# Designing a minibinder against an arginine repressor

A phenylalanine on one of the target's helices marks this site, flanked by methionine, leucine and charged side chains, with a strand and loop nearby. The target is the arginine repressor of an Armatimonadota bacterium, possibly just one domain of it, and the binder is a 72-residue helical miniprotein.

Target sequence: MSETKESRMALIRRLLINLEVPSQEALVRELTQAGFAVTQSSISRDLADIGVEKVRGRYVLRAATEAQVLGIHSARPAGPNLLVLRTSVGAAQVVAYKLDQLGLNEIVGTVAGDDTIFVATTGTEDQFLIMKALGLAEATRKGR

Starting binder: PTKEEQADYLEEFVIKGLVKGELTKEEMLEMLSKHPKYDRLAKLYEEAEANKGKSEFPSIMFDIMDVINEGQ

The predicted pose of the binder on its target:
């Protein structure tokens, strides 16, 4: 009864992990080519069920966010010119190096300690763009 | 254009207006008015604008993106 949904969901996850998916219509095309009868509304509900984020114009799984690939656990603004990133103990310098390789223009510079990276920014607007690119919105958006 | 392409355009317009300062508020509200949840988006846009330069700004921007991508 739910086998088709399970197979559809598995393919969506594989596509998000392995490909850059810029739109839901791209997912509809891929799923239709795989033999599933889908619409954008069914795909939209599937993405909501999975819990995906849009990062630099592409859908990614929350588990496959850029932050998780790099080993960044959280991001927190500390005023408009400092974005504080947390990593595993001992990992900050390697993570900062990999972060710099992404080529994000919004990053003015980084300083890595042991489990903390300080990211210099010109304003909170750039901090938003950095966090969006990393897929860290949920970790910093606890508005309770 | 598809619903997703429309959402992508709207995200870009919001970024141009609130992040890059390349659009007027009037232009942005006109673009937001095309979304079914315009009333909510307009309120969030005003909140984001009022919080520029403050640490709340990224959180409000993510709220806007969430509403845009609800698709309805």
């Amino acid at each position: 009864m739910s086998e088709t949904k399970e197979s559809r969901m598995a393919l969506i996850r594989r596509l998000l992990i392995n490909l850059e998916v810029p739109s839901q219509e791209a997912l509809v095309r891929e799923l239709t080519q795989a033999g599933f009868a889908v619409t954008q509304s069914s795909i939209s509900r599937d993405l909501a069920d999975i819990g995906v984020e849009k990062v630099r114009g592409r859908y990614v799984l929350r588990a496959a966010t850029e932050a998780q690939v790099l080993g960044i656990h959280s991001a927190r603004p500390a005023g408009p010119n400092l974005l504080v990133l947390r990593t595993s103990v001992g990992a900050a310098q390697v993570v900062a190096y990999k972060l710099d390789q992404l080529g994000l223009n919004e990053i003015v510079g980084t300083v890595a300690g042991d489990d903390t990276i300080f990211v210099a920014t010109t304003g909170t607007e750039d901090q938003f763009l950095i966090m969006k690119a990393l897929g860290l919105a949920e970790a910093t958006r606890k508005g309770r | 254009p598809t619903k997703e392409e429309q959402a992508d355009y709207l995200e870009e317009f919001v970024i141009k207006g609130l992040v890059k300062g390349e659009l007027t508020k009037e232009e942005m509200l006109e673009m937001l008015s095309k979304h079914p949840k315009y009333d909510r988006l307009a309120k969030l846009y005003e909140e984001a604008e009022a919080n520029k330069g403050k640490s709340e700004f990224p959180s409000i921007m993510f709220d806007i993106m969430d509403v845009i991508n609800e698709g309805q």

All structures and outcomes here are model predictions, and experiments might show otherwise.

Initially, the binder's Ile15 and Val19 in helix 1, and Pro58, Met61, Phe62 and Met65 in helix 4, surround that phenylalanine, target Phe128. Binder Glu11 pairs with target Lys132, and binder Asp63 and Asp66 with target Arg141. Each round modifies the running best, beginning with this design.

## Round 1

Versus the running best, the Lys3Gly + Glu4Met + Leu18Glu + Gly53Pro variant is predicted to be a far weaker binder. It has no reliable placement on the target. Binder Lys3 and Glu4 had no stable contacts and Leu18 only grazed target Glu125, but Gly53 hydrogen-bonded through its backbone to target Thr124. Proline may distort that loop, though the four changes cannot be separated.

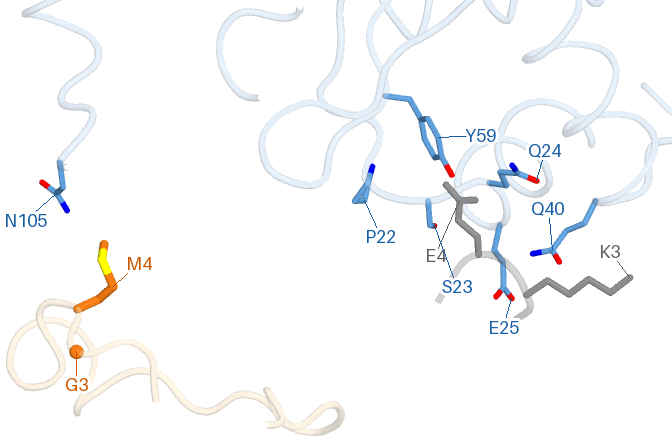
Glu4Met and Lys3Gly overlaid on the earlier pose near target Pro22, Gln24 and Glu25, with old side chains gray, new ones orange and target residues blue. Each close-up shows one of several predicted models, with close polar atoms joined by dashes; the text counts only contacts that most of the models share.

## Round 2

If Glu4Phe + Glu5Pro + Lys54Glu + Asp63Ser is applied, predicted binding stays about flat. Binder positions 4 and 5 remain off the interface, and 54 still only brushes target Thr124. Ser63 gives up the salt bridge to target Arg141, and binder Glu11 loses target Lys132, while binder Val14 gains Phe128. Neither ion pair seems indispensable.

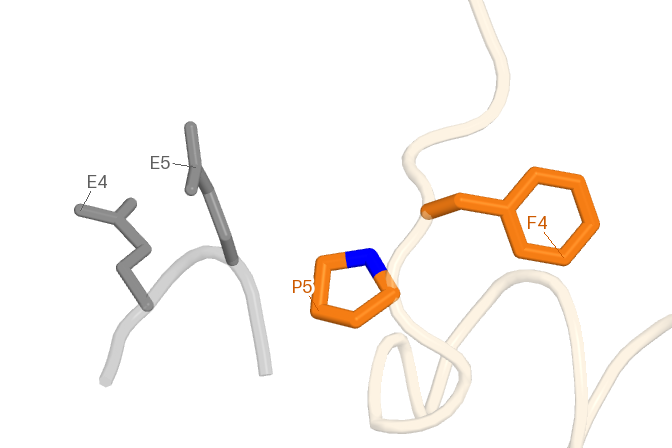
Glu4Phe and Glu5Pro, with the old binder overlaid on the new pose and no target residue near enough to draw.

## Round 3

Glu11Arg + Lys54Arg + Phe57Leu + Phe62Gln is expected to weaken the complex greatly. No convincing pose emerges. Binder Phe62 lay against target Phe128, Met131, Lys132, Ala137 and Arg141, a largely greasy surface that probably suits glutamine poorly. Arg11 also puts a positive charge where glutamate paired with Lys132, and Leu57 offers less surface to target Thr124 and Glu125.

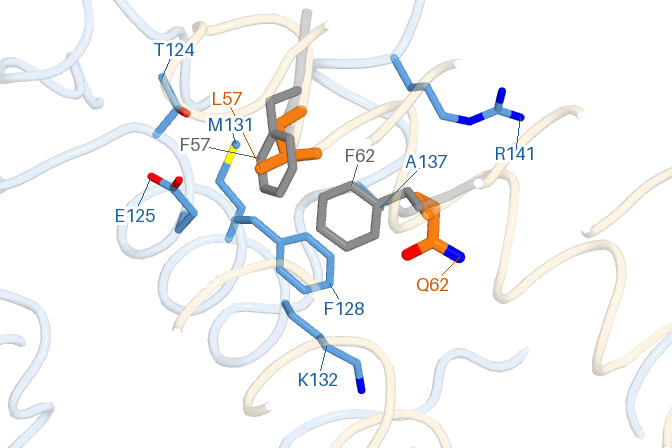
Phe62Gln and Phe57Leu overlaid on the earlier pose, with target Thr124, Glu125, Phe128 and Met131.

## Round 4

With Lys52Asn, modelled affinity is roughly maintained. The binder's lysine only skimmed target Thr124 and Glu125, whereas asparagine hydrogen-bonds to Glu125. Binder Val14 again gains target Phe128, but Glu11 loses its salt bridge and Pro58 leaves target Met131, so the gains and losses may cancel.

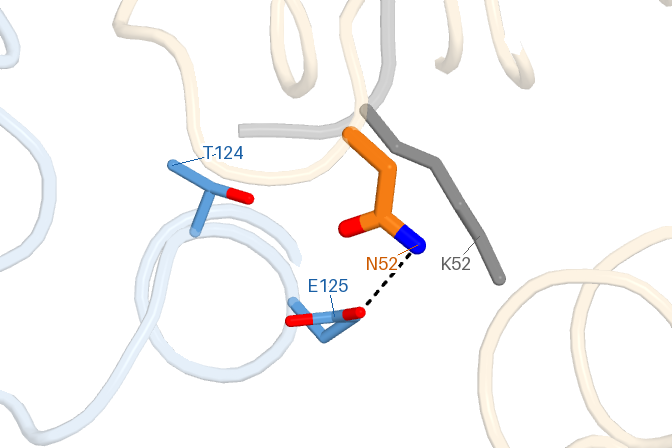
Lys52Asn beside target Thr124 and Glu125.

## Round 5

Glu4Val + Phe57His + Met65Trp appears neutral in the predictions. Binder His57 keeps the phenylalanine's contacts with target Thr124 and Glu125 and adds a hydrogen bond to Thr124. Trp65 rests against target Lys132 where methionine met Phe128, and Val4 stays clear. The pose shifts, bringing binder Ser55 onto target Pro77 and breaking the Glu11 salt bridge.

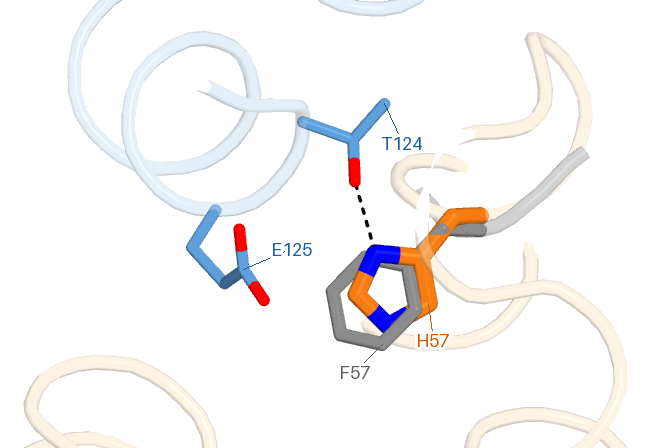
Phe57His beside target Thr124 and Glu125.

## Round 6

When Ile15Arg + Lys54Leu + Phe62Asp + Asp63Tyr is introduced, predicted binding is sharply weakened. The model cannot place this binder with confidence. Two hydrophobic binder residues that covered target Phe128, Ile15 and Phe62, become charged, and burying those charges would probably be costly. Tyr63 also removes an acidic partner of target Arg141.

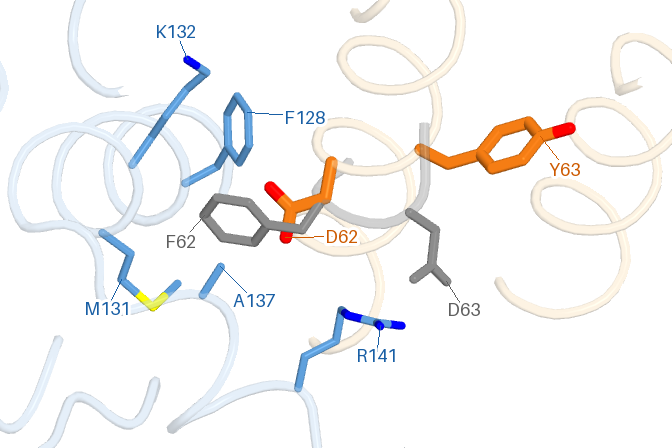
Phe62Asp and Asp63Tyr overlaid on the earlier pose, with target Phe128, Met131, Lys132 and Arg141.

## Round 7

Against the running best, Glu4Leu + Phe57Tyr + Pro58Arg + Glu70Asp is computed to bind far more weakly. Again there is no dependable pose. Binder positions 4 and 70 had no lasting contacts, and Tyr57 remains aromatic. I suspect Arg58, a long, charged side chain where compact proline nestled against target Thr124, Phe128 and Met131, although it is never tested alone.

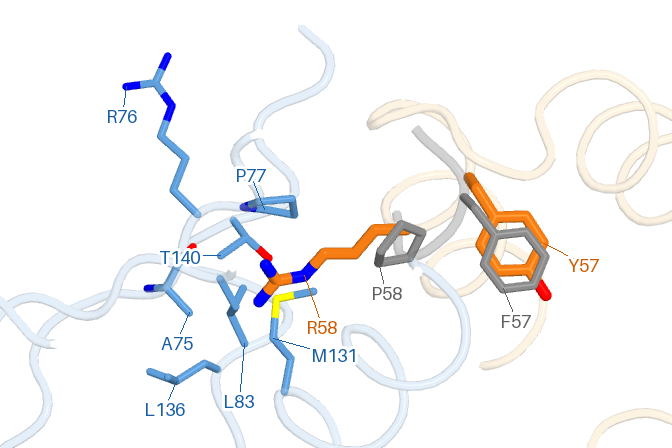
Pro58Arg and Phe57Tyr overlaid on the earlier pose, with target Arg76, Pro77 and Met131.

## Round 8

Applying Glu4Trp + Asp8Gly + Gly53Ala leaves predicted binding about level. Binder Trp4 reaches target Glu20 and Pro22, while position 8 stays out of contact. Ala53 loses the backbone hydrogen bond to target Thr124, but binder Lys52 takes it over and forms a salt bridge with target Glu125, which may compensate.

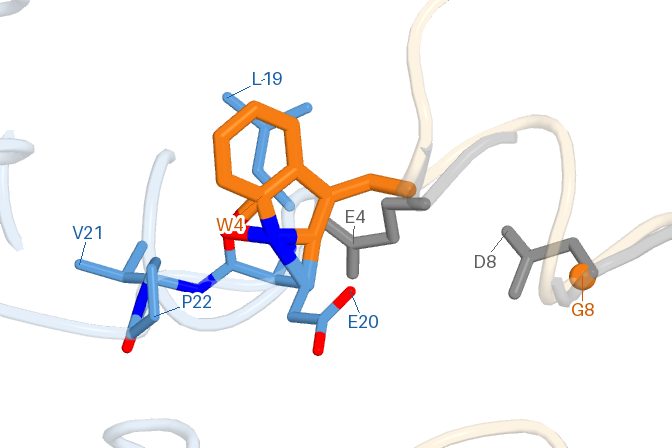
Glu4Trp and Asp8Gly near target Glu20 and Pro22, with the old binder overlaid on the new pose.

## Round 9

Ser55Asn is expected to strengthen the complex. In the binder's loop, serine hardly reached target Pro77 and Thr124. Asparagine lies against Pro77 and hydrogen-bonds to the backbone of target Gly79, so its longer, polar side chain seems well matched to this strand. The variant becomes the running best.

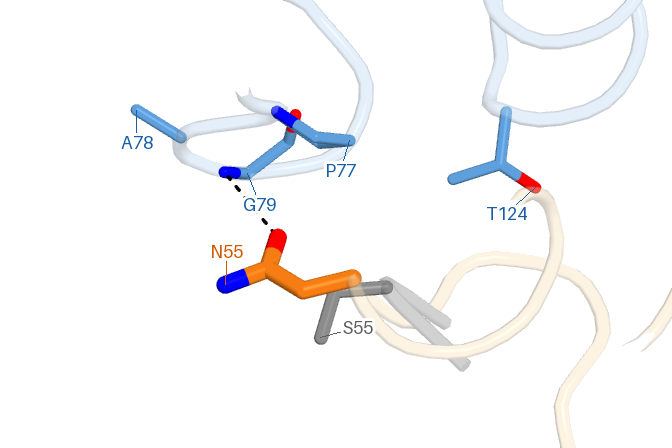
Ser55Asn with target Pro77, Ala78, Gly79 and Thr124.

## Round 10

With Lys52His + Phe62Leu + Asp63Tyr + Asp66Gly, modelled affinity falls steeply. No trustworthy pose is found. Binder Asp63 paired with target Arg141 and Arg144, and Asp66 with Arg141, so both acids go at once, and glycine may also loosen helix 4. Leu62 is smaller but still hydrophobic, and position 52 was marginal. The failure cannot be assigned to any one substitution.

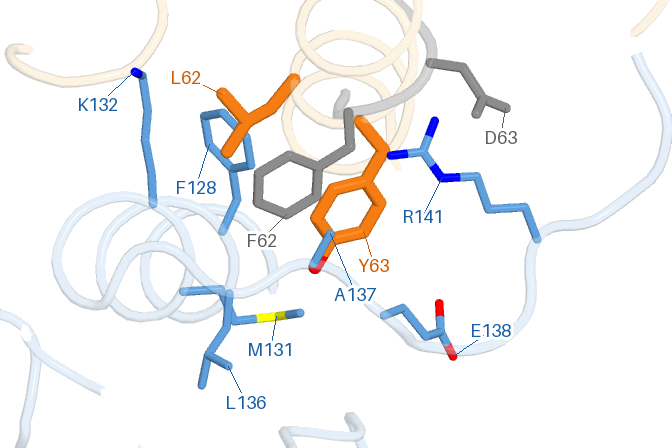
Phe62Leu and Asp63Tyr overlaid on the earlier pose, with target Phe128, Met131, Lys132 and Arg141.

## Round 11

Val19Ala + Ser59Tyr + Phe62Leu appears to boost predicted binding. Binder Ser59 had no stable partner, but tyrosine spreads across target Pro77, Met131 and Arg141. Leu62 keeps target Phe128, Met131 and Lys132 and exchanges Ala137 for Arg141, while Ala19 loses target Leu129. Binder Pro58 and Met65 gain contacts, and Asp63 releases target Arg144.

The tyrosine's broad ring is a plausible source of the gain, though it is not isolated. Leucine can evidently serve at 62, which points to its companions in round 10. All three substitutions are carried forward.

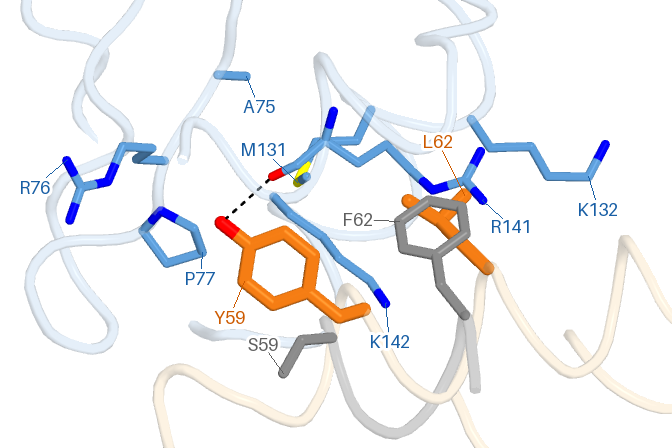
Phe62Leu and Ser59Tyr with target Pro77, Met131, Lys132 and Arg141.

## Round 12

When Gln6Met + Phe57Trp + Tyr59Ser + Leu62Phe is introduced, computed binding is much weakened. Binder Ser59 abandons target Pro77 and Met131, and Phe62 resumes its former contacts. Trp57 extends to target Phe128, while Met6 touches nothing. Binder Gly53 loses its hydrogen bond, Glu11 its salt bridge and Pro58 its contact with Pro77. This fits a role for Tyr59, but the bulky tryptophan could also be responsible.

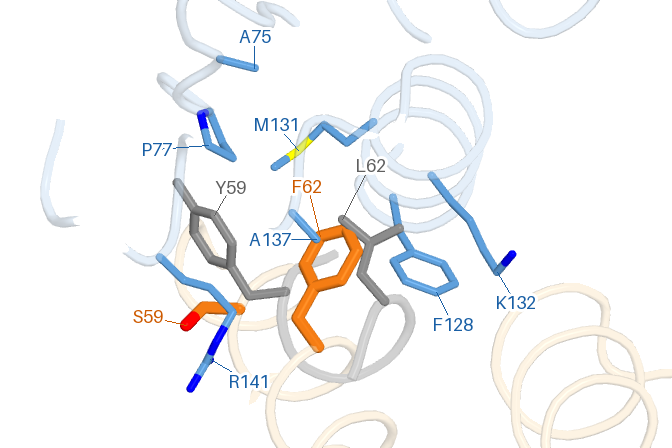
Leu62Phe and Tyr59Ser with target Pro77, Phe128, Met131 and Arg141.

## Round 13

Versus the running best, Ile15Val + Leu18Phe + Lys54Met + Asn55His is predicted to be a much weaker binder. Binder Val15 retains target Phe128, Leu129 and Lys132, and positions 18 and 54 stay peripheral. His55, however, loses the hydrogen bond to target Gly79 and only grazes Pro77, which binder Pro58 also leaves. Losing hold of the strand is the likeliest explanation.

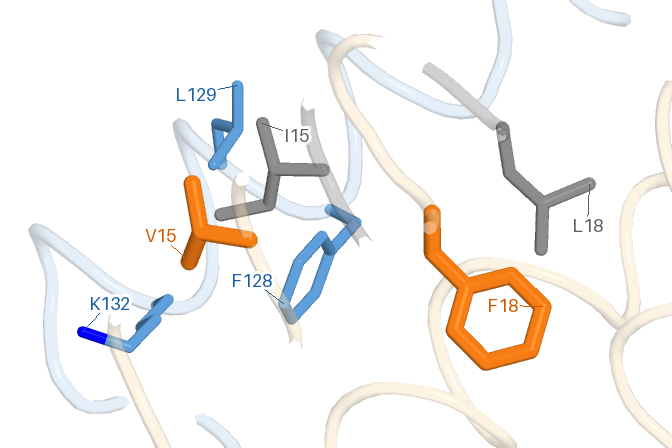
Ile15Val and Leu18Phe with target Phe128, Leu129 and Lys132.

## Round 14

If Lys20Tyr + Leu23Lys + Lys54Thr is applied, predicted binding hardly moves. Binder Tyr20 makes a new contact with target Leu129, Lys23 stays off the target, and Thr54 brushes Thr124 as lysine did. Meanwhile binder Ile15 loses Leu129, Val14 replaces Ala19 on target Phe128, and the Glu11 salt bridge opens. Helix 1 seems merely to trade contacts.

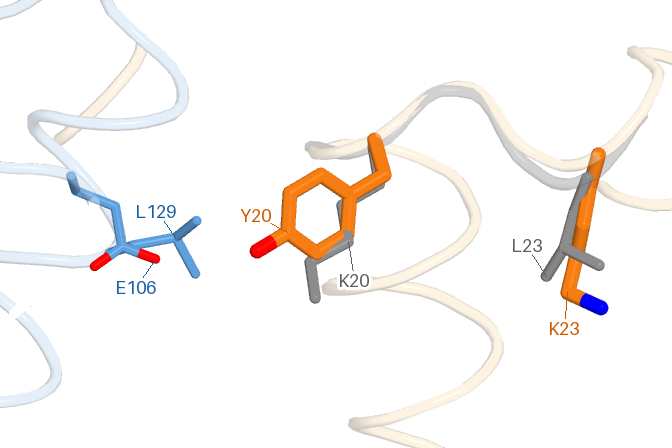
Lys20Tyr and Leu23Lys with target Glu106 and Leu129.

## Round 15

Lys54Thr alone is expected to leave the complex about as stable as before. Either side chain makes only glancing contact with target Thr124. A salt bridge appears between binder Glu56 and target Arg144 without clear benefit, and the running best remains that of round 11.

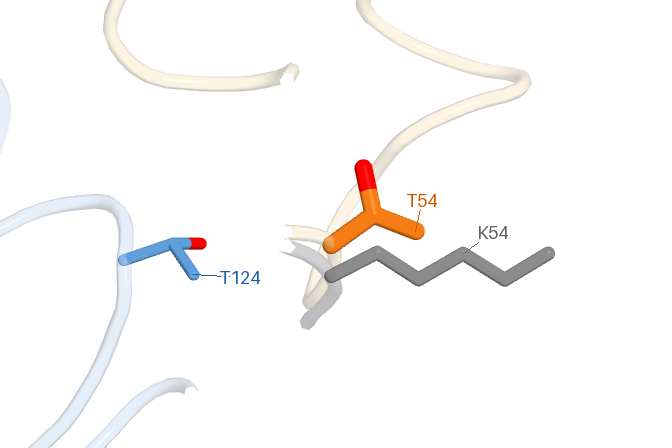
Lys54Thr beside target Thr124.

## Round 16

With Lys20Tyr + Leu23Lys + Met31Glu + Lys54Thr, modelled affinity improves. Binder Tyr20 and Thr54 only skim target Leu129 and Thr124, Lys23 touches nothing, and Ala19 leaves Phe128. Binder Glu56 pairs with target Arg144, as it did without benefit in round 15.

The only difference from round 14 is Met31Glu, in helix 2, where neither residue has a stable target contact. It apparently helps in this background, but the contacts do not explain why. All four substitutions enter the running best.

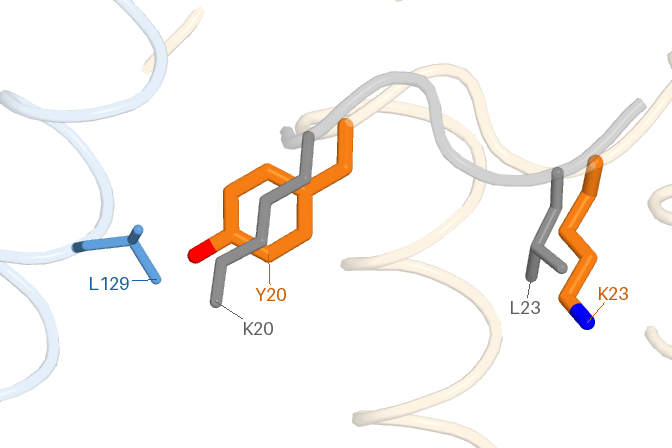
Lys20Tyr and Leu23Lys near target Leu129.

## Round 17

Met61Leu appears neutral for predicted binding. The binder's leucine sits against target Phe128 just as methionine did, suggesting that either mid-sized hydrophobic side chain will do. Met61 stays.

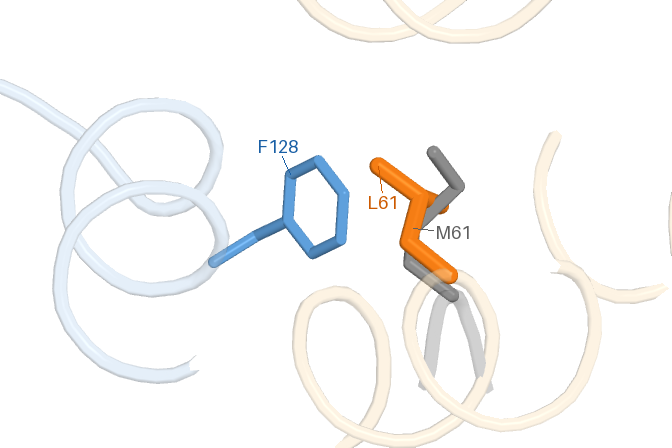
Met61Leu against target Phe128.

## Round 18

When Tyr20Trp + Gly53Ala + Asn55Glu + Phe57His is introduced, predicted binding is greatly weakened. Binder Glu55 keeps the hydrogen bond to target Gly79 and contacts Pro77, Ala78 and Gly79. His57 hydrogen-bonds to target Thr124, binder Lys52 takes over Gly53's backbone bond, and Trp20 stays marginal.

These contacts do not account for the drop, and Ala53 and His57 were each tolerated in earlier combinations. Holding a charge against the strand may be costly, but that is conjecture.

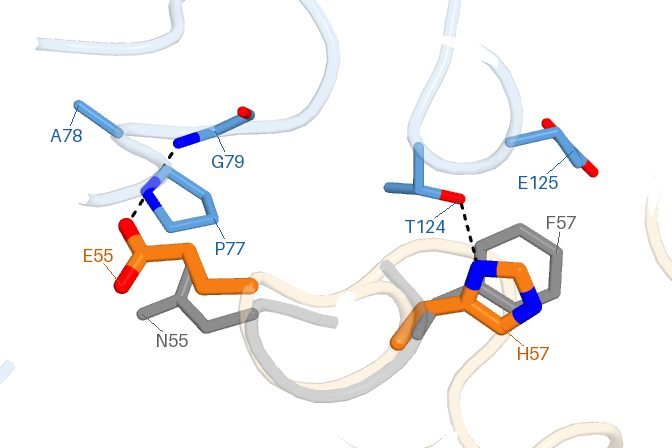
Asn55Glu and Phe57His with target Pro77, Ala78, Gly79, Thr124 and Glu125.

## Round 19

Compared with the running best, Asn55Leu is predicted to be the weaker binder. Leucine touches target Gly79 but cannot hydrogen-bond to it through its side chain, and the contact with target Pro77 disappears. Since the binder's asparagine and leucine are similar in size, the amide probably makes the difference.

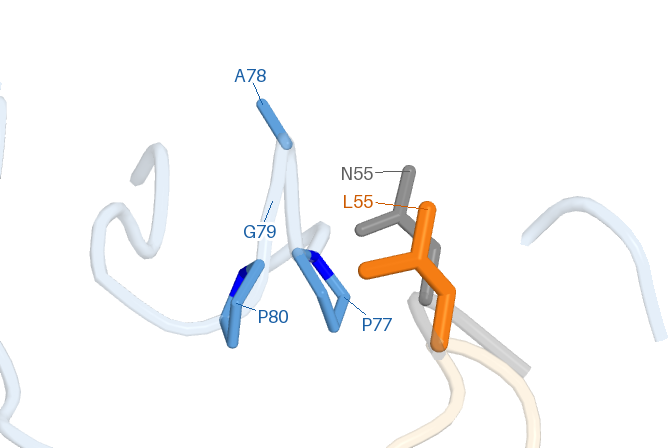
Asn55Leu with target Pro77, Ala78, Gly79 and Pro80.

## The final design

The best design overall comes from round 16 and carries Val19Ala + Lys20Tyr + Leu23Lys + Met31Glu + Lys54Thr + Ser55Asn + Ser59Tyr + Phe62Leu. It is predicted to bind far better than the starting design, with a confidently modelled interface.

Final binder: PTKEEQADYLEEFVIKGLAYGEKTKEEMLEELSKHPKYDRLAKLYEEAEANKGTNEFPYIMLDIMDVINEGQ

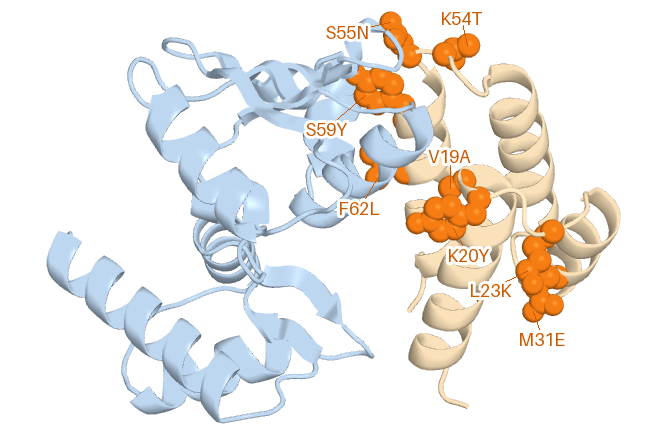
The final complex, with the target pale blue, the binder pale orange and side chains that differ from the start as orange spheres.

## What this target wants

The predictions favor hydrophobic cover for target Phe128 and Met131, supplied by binder Ile15, a compact Pro58, methionine or leucine at 61, leucine or phenylalanine at 62, and Met65. They also favor reaching the neighboring strand. Asparagine at binder position 55 has the clearest support, bonding to target Gly79, while the tyrosine at 59 bridges target Pro77, Met131 and Arg141.

At the rim, the favored design places binder Gly53 and Phe57 by target Thr124, and sets acids at 56, 63 and 66 against target Arg141 and Arg144. Individual salt bridges, including binder Glu11's, look expendable. Glutamate at binder position 31 appears helpful without touching the target.

The predictions disfavor leucine at binder position 55. On the weaker evidence of combined substitutions, they also argue against histidine or glutamate there, charged or strongly polar side chains at 15, 58 and 62, proline at 53, and removing the acids at 63 and 66 together.